Interviewer: The target is a Sel1 repeat from Budvicia aquatica: MNNPDINLSTILSDVFKKTSKKAEQGNADEQFHLGIMYVMGHGTDRDFTKARLWFEKAANQDNSLAKTAVAYLDKINPVA

The starting antibody Fv is: VH: QVQLVQSGAEVKKPGSSVKVSCRASGGTLSIAFDSWVRQAPGQGLEWMGGILPDFGFPHYAQKFQGRVTITADASTSTAYMELSSLRSEDTAVYYCAREEMQVNPRRSSSDNYLQYWGQGTLVTVSS VL: AIRMTQSPSSVSASVGDRVTITCRASQSIRKSLAWYQQKPGKAPKLLIYSASTLESGVPSRFSGSGSGTDFTLTISSLQPEDFATYYCQQGRFGPYTFGPGTKVDIK

The two are predicted to dock like this:
């Protein structure tokens, strides 16, 4: 089995770019996925502020997972 | 302060499936990421996959893609790992482990590190 | 997946010795490197995260350094309770792979 080193940074960057493009075009499921990528730091650094932004966009389009995500983020980072 | 308690040891036949549970208690206001890590006898640690339990979004190592299913039930604070089509080389101790991600706007890099570990579940696959 | 290697695979050392374990990643992981200690029959225990940050309750004789692809765990004065296997893990890109481990035996 020939398995040369795979550059995961490049692969994850490509996935992040494709997801970002679809999210910016308004696809709610891709907006939710982009939020998850920001939570995990997949293809980008972890950024919970940007994750919340994209979850909110998806939630405003009735994505139910995104609504749950926004509610969870509100719970763990309440306004003081 | 987070405690992870796993289900008990199992003996399985080749070709069957096993589902191991991991119940979390304690913890802080954070984003949790639960990983599953296995260790065959006398071998090293092997990361299998993980899940954001409060979001229900799993990630799998390519080696286990198609054979592993990781799920979580937020209402019971319990994560599950199911491994199908078991073979003798799947004999191992299976650990759940948790990273609690700090919600900190000043963090600039991604760090996965496993702060809390379950006690491990021995799964033995033999005919 | 990012490959992780460790050196040496094993070491025998005396109480009081300085022990150095190295870990290398196949591509840059910045400082996203954790070290774990595992004693026989026990779950791994986190020692160091973010390459050099000591987990609470870990003795100060443990230290970590490195960035990019090359990382080091140092035990400045080996104690009898440090008999264990030590693993590094990269935490930057899923799957979050472990190194193969370094077994430390105390003479």
């Amino acid at each position: 089995m020939n398995n040369p080193d795979i550059n995961l940074s490049t692969i994850l960057s490509d996935v992040f770019k494709k997801t970002s493009k679809k999210a910016e075009q308004g696809n709610a499921d891709e907006q939710f996925h982009l939020g998850i990528m920001y939570v995990m730091g997949h293809g980008t650094d972890r950024d919970f502020t940007k994750a919340r932004l994209w979850f909110e966009k998806a939630a405003n389009q009735d994505n139910s997972l995104a609504k749950t995500a926004v509610a969870y983020l509100d719970k763990i980072n309440p306004v003081a | 302060q987070v405690q992870l308690v796993q289900s008990g040891a199992e003996v399985k036949k080749p070709g069957s499936s096993v589902k191991v549970s991991c119940r979390a208690s304690g913890g802080t206001l954070s984003i949790a990421f639960d990983s599953w890590v296995r260790q065959a006898p006398g071998q090293g640690l092997e990361w299998m996959g993980g899940i954001l339990p409060d979001f229900g979004f799993p990630h799998y190592a390519q080696k286990f893609q198609g054979r592993v299913t990781i799920t979580a039930d937020a209402s019971t604070s319990t994560a599950y790992m199911e491994l199908s089509s078991l073979r003798s080389e799947d004999t191992a101790v299976y650990y759940c482990a948790r990273e609690e991600m700090q919600v900190n706007p000043r963090r600039s890099s991604s760090d996965n590190y496993l702060q809390y570990w379950g006690q491990g579940t021995l799964v033995t696959v033999s005919s | 997946a990012i490959r992780m290697t460790q050196s040496p695979s094993s070491v025998s050392a005396s109480v009081g010795d300085r022990v150095t374990i190295t870990c290398r990643a196949s591509q840059s992981i910045r400082k996203s490197l954790a070290w774990y200690q595992q004693k026989p029959g026990k779950a791994p225990k986190l020692l160091i995260y973010s390459a050099s940050t000591l987990e609470s309750g870990v003795p100060s004789r443990f230290s970590g350094s490195g960035s990019g692809t090359d990382f080091t765990l140092t035990i400045s004065s080996l104690q009898p309770e440090d008999f264990a296997t030590y693993y590094c893990q990269q935490g930057r890109f899923g799957p979050y792979t472990f190194g193969p481990g370094t077994k430390v035996d105390i003479k």

Where do they meet?

Designer: Binder residues are labelled HC or LC, for heavy or light chain, and numbered sequentially along each; unlabelled residues are the target's. The HC loops cover a hydrophobic helical surface including Ile36, Met40 and Tyr72, along with loop residues Arg46 and Phe48. The LC reaches the region around Leu8. All structures and binding outcomes here are computed, not measured.

Interviewer: The first round swaps HC Leu52 to Thr and HC Asn112 to His. What happens?

Designer: Predicted affinity decreases. HC Leu52 rests against Ile36, Val39 and Met40, whereas the shorter, more polar threonine reaches only Met40. Position 112 grazes Arg46 either way, so lost hydrophobic coverage is the likelier cause.

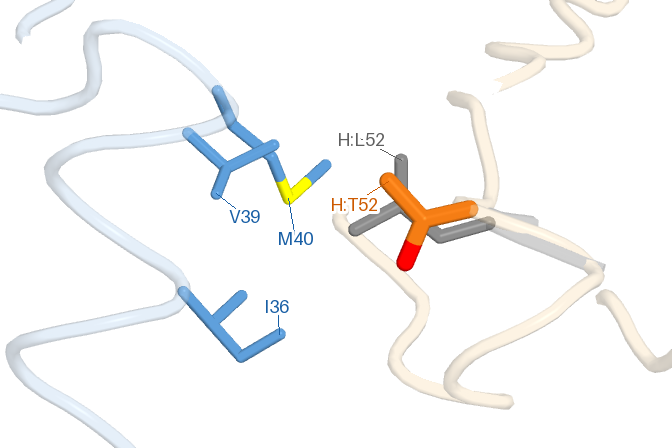
HC Leu52 to Thr beside Ile36, Val39 and Met40, with the old side chain gray, the new orange and target residues blue. Dashes in these pictures mark polar contacts in a single prediction; the text goes by what most predictions agree on, which may be fewer bonds.

Interviewer: Back on the starting design, our incumbent, what about HC Phe55 to Glu with HC Asp111 to Gln?

Designer: That is expected to hurt badly, and no reliable pose emerges. HC Phe55 normally nestles among Ile36, Ala69, Tyr72 and the target's own Phe55, where burying a charge is probably costly. HC Asp111 bonds to Arg46 through its backbone, which glutamine could in principle preserve.

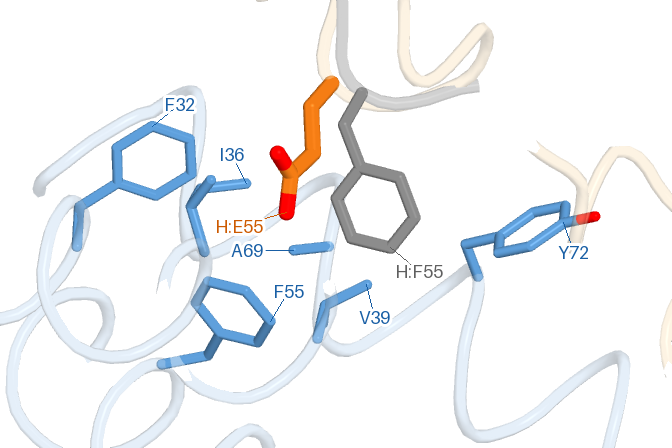
HC Phe55 to Glu, overlaid on the earlier pose, near Ile36, Ala69 and Tyr72.

Interviewer: And HC Leu29 to Met, HC Met101 to Phe and LC Phe93 to Tyr?

Designer: The variant is predicted to bind far worse. The original residues touch Ile76, the Arg46 and Phe48 pair, and the Leu8 helix, respectively. Without a trustworthy pose, I can't tell which swap is responsible.

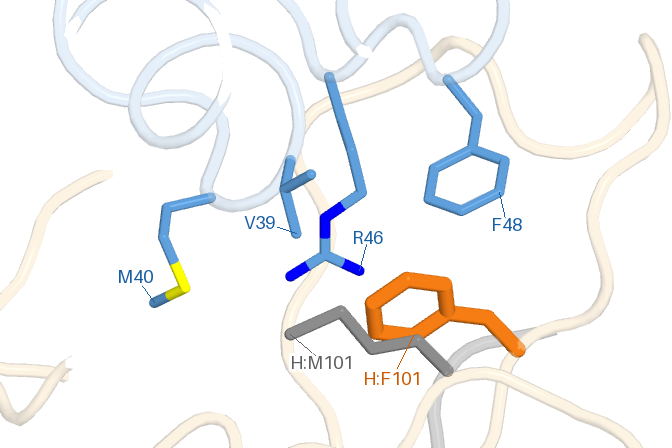
HC Met101 to Phe near Val39, Met40, Arg46 and Phe48.

Interviewer: Next are HC Phe33 to Val and HC Arg107 to Gln.

Designer: They are predicted to diminish binding. Valine still meets Met40 but offers less surface than a ring, and glutamine loses the arginine's faint touch on Arg46. Either could outweigh a new hydrogen bond from HC Ser109 to the Arg46 backbone.

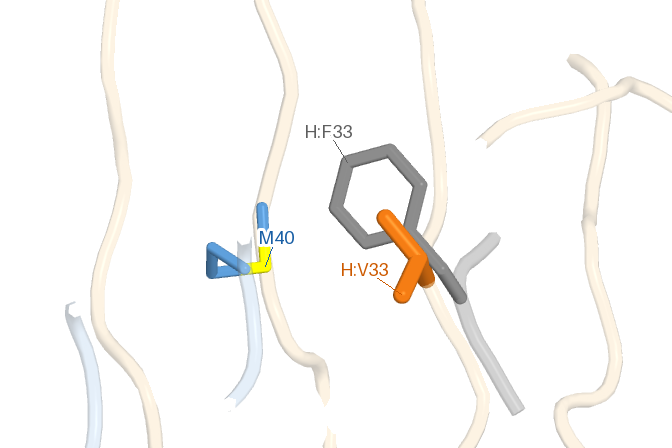
HC Phe33 to Val beside Met40.

Interviewer: How do HC Phe33 to Tyr, HC Asp54 to Ser and HC Phe55 to Gly fare?

Designer: Predicted affinity decreases sharply, and the placement becomes uncertain. Glycine removes the ring that fills the hydrophobic patch, while serine may fall short of the aspartate's hydrogen bond to Tyr72. The added hydroxyl near Met40 can't be judged separately.

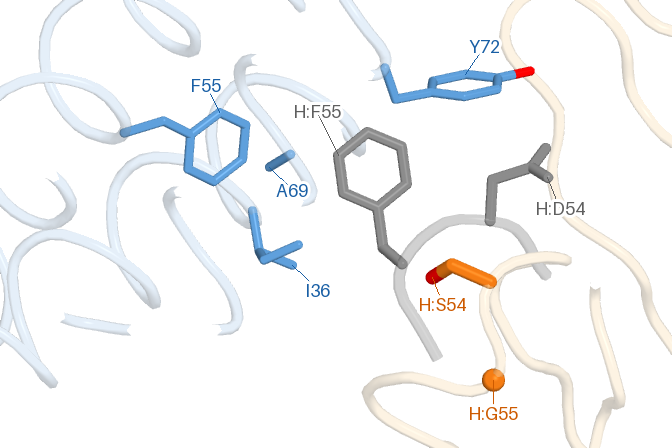
HC Phe55 to Gly and HC Asp54 to Ser, overlaid on the earlier pose, near Ile36 and Tyr72.

Interviewer: What of HC Leu29 to Gly, HC Gln102 to Met and HC Ser109 to Thr?

Designer: Predicted binding is essentially unchanged, so the incumbent stays. Glycine gives up most of the contact with Ile76, threonine gains a backbone hydrogen bond to Arg46, and position 102 still just brushes Phe48. Loss and gain may cancel.

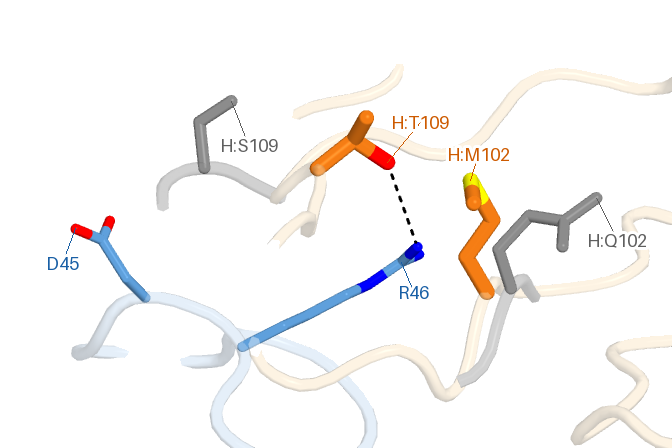
HC Ser109 to Thr and HC Gln102 to Met, with Asp45 and Arg46.

Interviewer: Then HC Ser30 to Gly, HC Phe55 to Leu and LC Tyr96 to Phe?

Designer: This set is expected to hurt. Glycine keeps the backbone bond to Tyr72, but the pose shifts. Leucine picks up Thr68 while losing Tyr72 and the target's Phe55, suggesting that aromatic neighbours prefer a ring. Removing the LC hydroxyl also removes a hydrogen bond to His42.

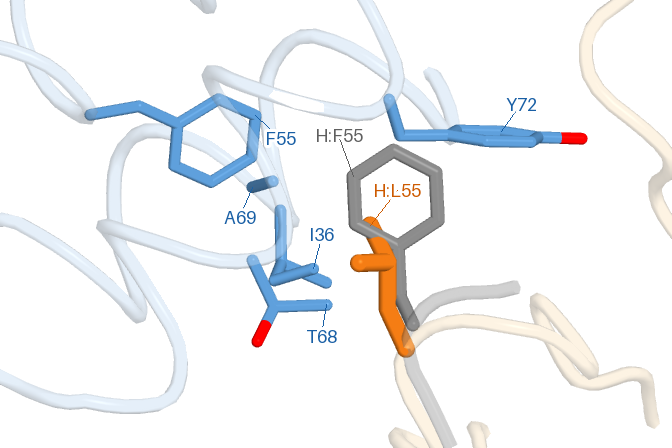
HC Phe55 to Leu among Ile36, Thr68, Ala69 and Tyr72.

Interviewer: Suppose we pair HC Phe57 to Tyr with HC Met101 to Phe.

Designer: The pair is predicted to bind much worse, with no dependable pose. HC Phe57 lies along Phe32, His33 and Ile36, and HC Met101 against Arg46 and Phe48. Both swaps add bulk, so crowding is possible.

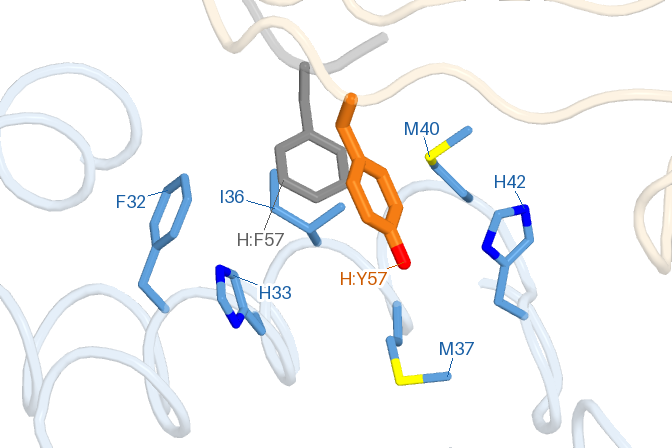
HC Phe57 to Tyr near Phe32, His33, Ile36 and Met40.

Interviewer: And HC Phe57 to Tyr and HC Met101 to Phe together with HC Ile31 to Val?

Designer: Predicted affinity increases, and all three swaps enter the incumbent. HC Phe101 keeps Arg46 and Phe48 and extends to Val39 and Met40, while HC Tyr57 retains its neighbours. HC Val31 lets go of Leu73 and Ile76 but holds Phe48. That valine is the only difference from the previous round, so it makes the pair work, perhaps by leaving room for the new ring near Phe48.

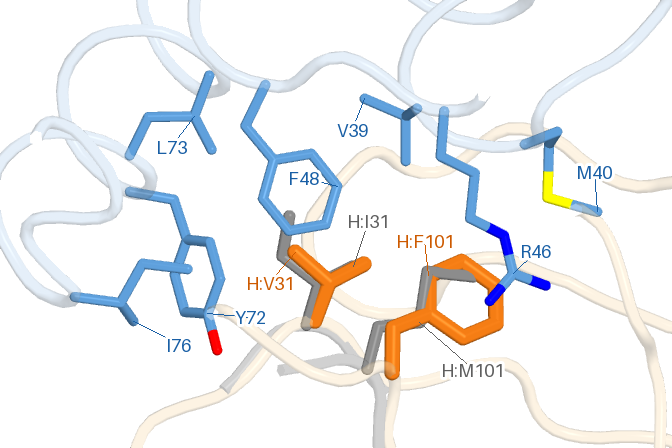
HC Met101 to Phe and HC Ile31 to Val around Val39, Met40, Phe48 and Ile76.

Interviewer: From there, what do HC Asp54 to Leu and HC Phe101 to Gln do?

Designer: They are predicted to diminish binding severely. The antibody adopts a different pose, with leucine against His33 and Ile36 and glutamine only skimming Met40 and His42. Losing both the aspartate's bond to Tyr72 and the ring's hydrophobic contacts probably unseats it.

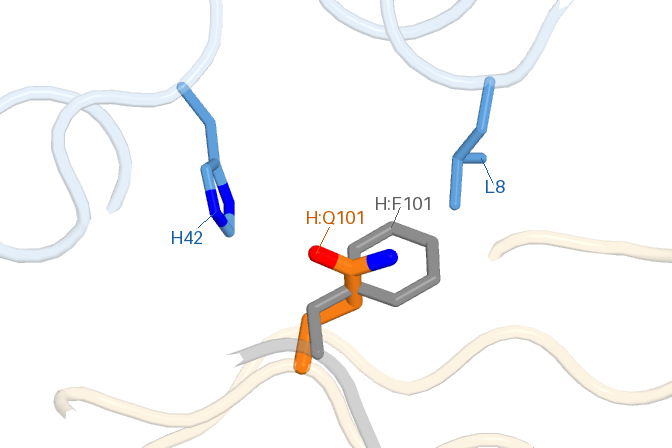
HC Phe101 to Gln, with the old binder overlaid on the new pose, and Leu8 and His42.

Interviewer: How about HC Ser108 to Pro and HC Asp111 to Ser?

Designer: That variant is predicted to bind worse. Position 111 keeps its backbone bond to Arg46, but proline drops the contact with Asp45, and LC hydrogen bonds to Leu8 and Ser9 disappear. Proline's rigidity may reshape the loop.

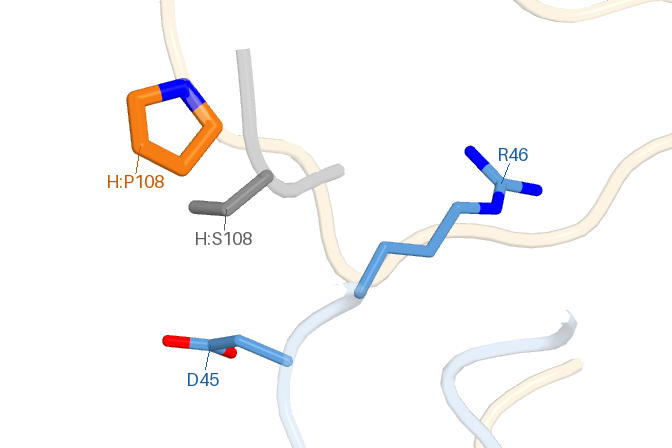
HC Ser108 to Pro near Asp45 and Arg46.

Interviewer: Now take HC Ser30 to Leu with HC Pro105 to Leu.

Designer: A large decrease in predicted affinity follows, with no credible pose. HC Ser30 bonds to Tyr72 through its backbone and HC Pro105 has no lasting target contact, so the contacts don't explain it.

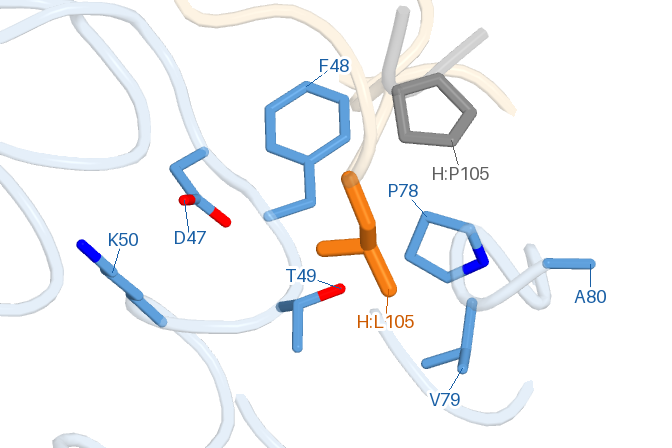
HC Pro105 to Leu, overlaid on the earlier pose, near Phe48, Pro78 and Val79.

Interviewer: What comes of HC Glu99 to Gln and HC Val103 to Phe?

Designer: Expect them to hurt greatly. The salt bridge to Arg46 becomes a neutral hydrogen bond. The new ring reaches beyond Phe48 to Leu73 and Ile76, but the pose shifts and HC Phe101 loses Val39 and Met40. Gains at the edge seem not to repay losses at the centre.

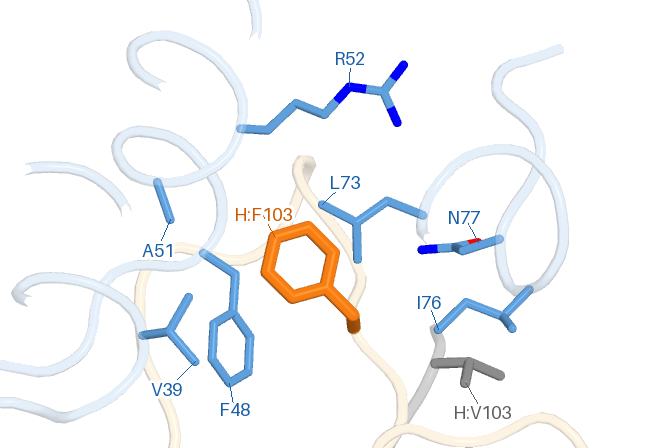
HC Val103 to Phe, with the old binder overlaid on the new pose, near Phe48, Leu73 and Ile76.

Interviewer: And HC Gln102 to Val plus HC Asn112 to Glu?

Designer: These are predicted to bind far worse, leaving the pose unresolved. The original residues only brush the target, at Phe48 and at Met40 and Arg46, so their contacts give no clear reason.

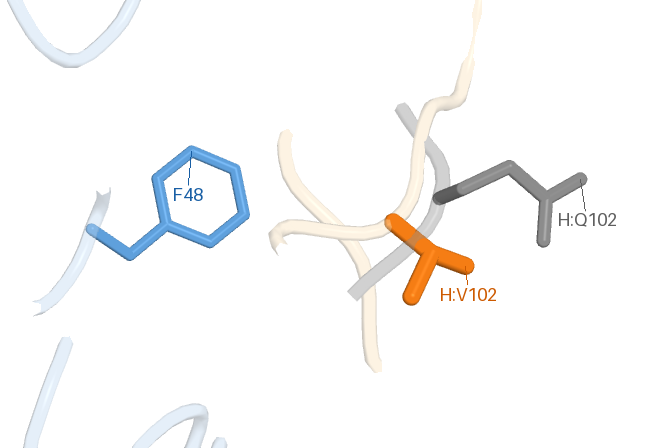
HC Gln102 to Val, overlaid on the earlier pose, beside Phe48.

Interviewer: What about HC Pro58 to Thr and HC Arg106 to Lys?

Designer: They are predicted to boost binding, and both carry forward. Neither position touches the target consistently, before or after. HC Tyr57 trades Phe32 for Met40 and HC Leu52 loses Ile36, hinting at a loop adjustment, but the gain remains unexplained.

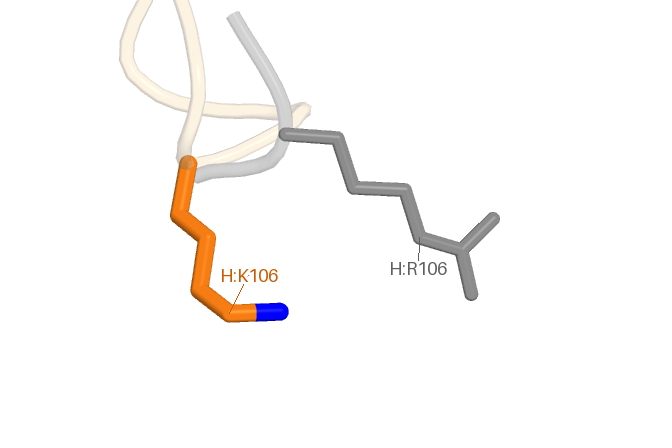
HC Arg106 to Lys, with no target residue close enough to be drawn.

Interviewer: And HC Gln102 to Asp with HC Asn104 to Arg?

Designer: The pair is expected to help and joins the incumbent. Position 102 still grazes Phe48, and 104 stays clear of the target. Further along, HC Arg107 meets Asp45, HC Ser108 bonds backbone to backbone with Arg46, and HC Ser110 bonds to the Met40 backbone, although LC Tyr96 loses its His42 bond. The swaps may act by reshaping this loop.

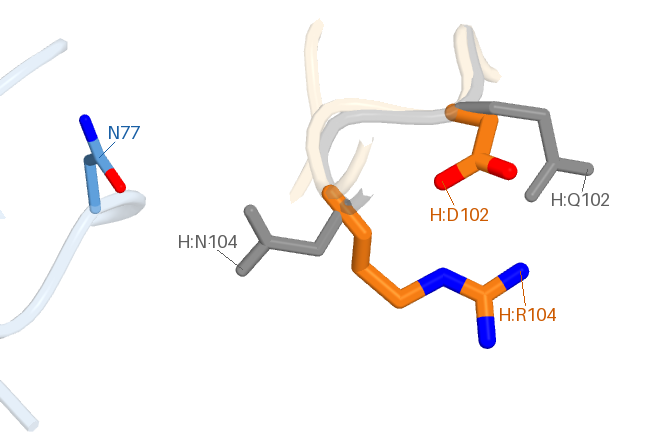
HC Gln102 to Asp and HC Asn104 to Arg, with Asn77.

Interviewer: Which design comes out best?

Designer: This last incumbent, predicted to bind far better than the start, with a confidently modelled interface: VH: QVQLVQSGAEVKKPGSSVKVSCRASGGTLSVAFDSWVRQAPGQGLEWMGGILPDFGYTHYAQKFQGRVTITADASTSTAYMELSSLRSEDTAVYYCAREEFDVRPKRSSSDNYLQYWGQGTLVTVSS VL: AIRMTQSPSSVSASVGDRVTITCRASQSIRKSLAWYQQKPGKAPKLLIYSASTLESGVPSRFSGSGSGTDFTLTISSLQPEDFATYYCQQGRFGPYTFGPGTKVDIK

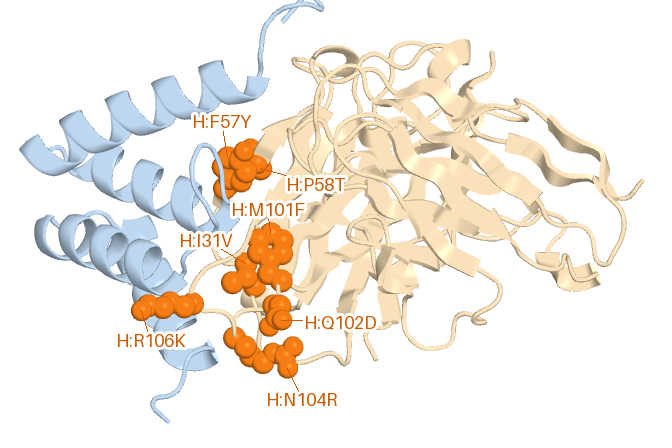
The final complex, with the target pale blue, the binder pale orange and side chains differing from the start as orange spheres.

Interviewer: So what does this target want?

Designer: The predictions favor hydrophobic coverage of Ile36, Val39, Met40 and Phe48, using rings at HC 33, 55, 57 and 101 and leucine at HC 52. The Tyr57 and Phe101 pair on the HC needs the smaller valine at HC 31. Around that core, they favor HC Asp54 bonding to Tyr72, HC Glu99 pairing with Arg46, backbone bonds from the HC loop to Arg46, and LC Phe93 against the Leu8 helix.

Since swaps come in groups, individual blame is tentative. Still, the predictions argue against shrinking or charging HC Phe55, making HC 52 or 101 polar, neutralising HC Glu99, and adding bulk without making room for it.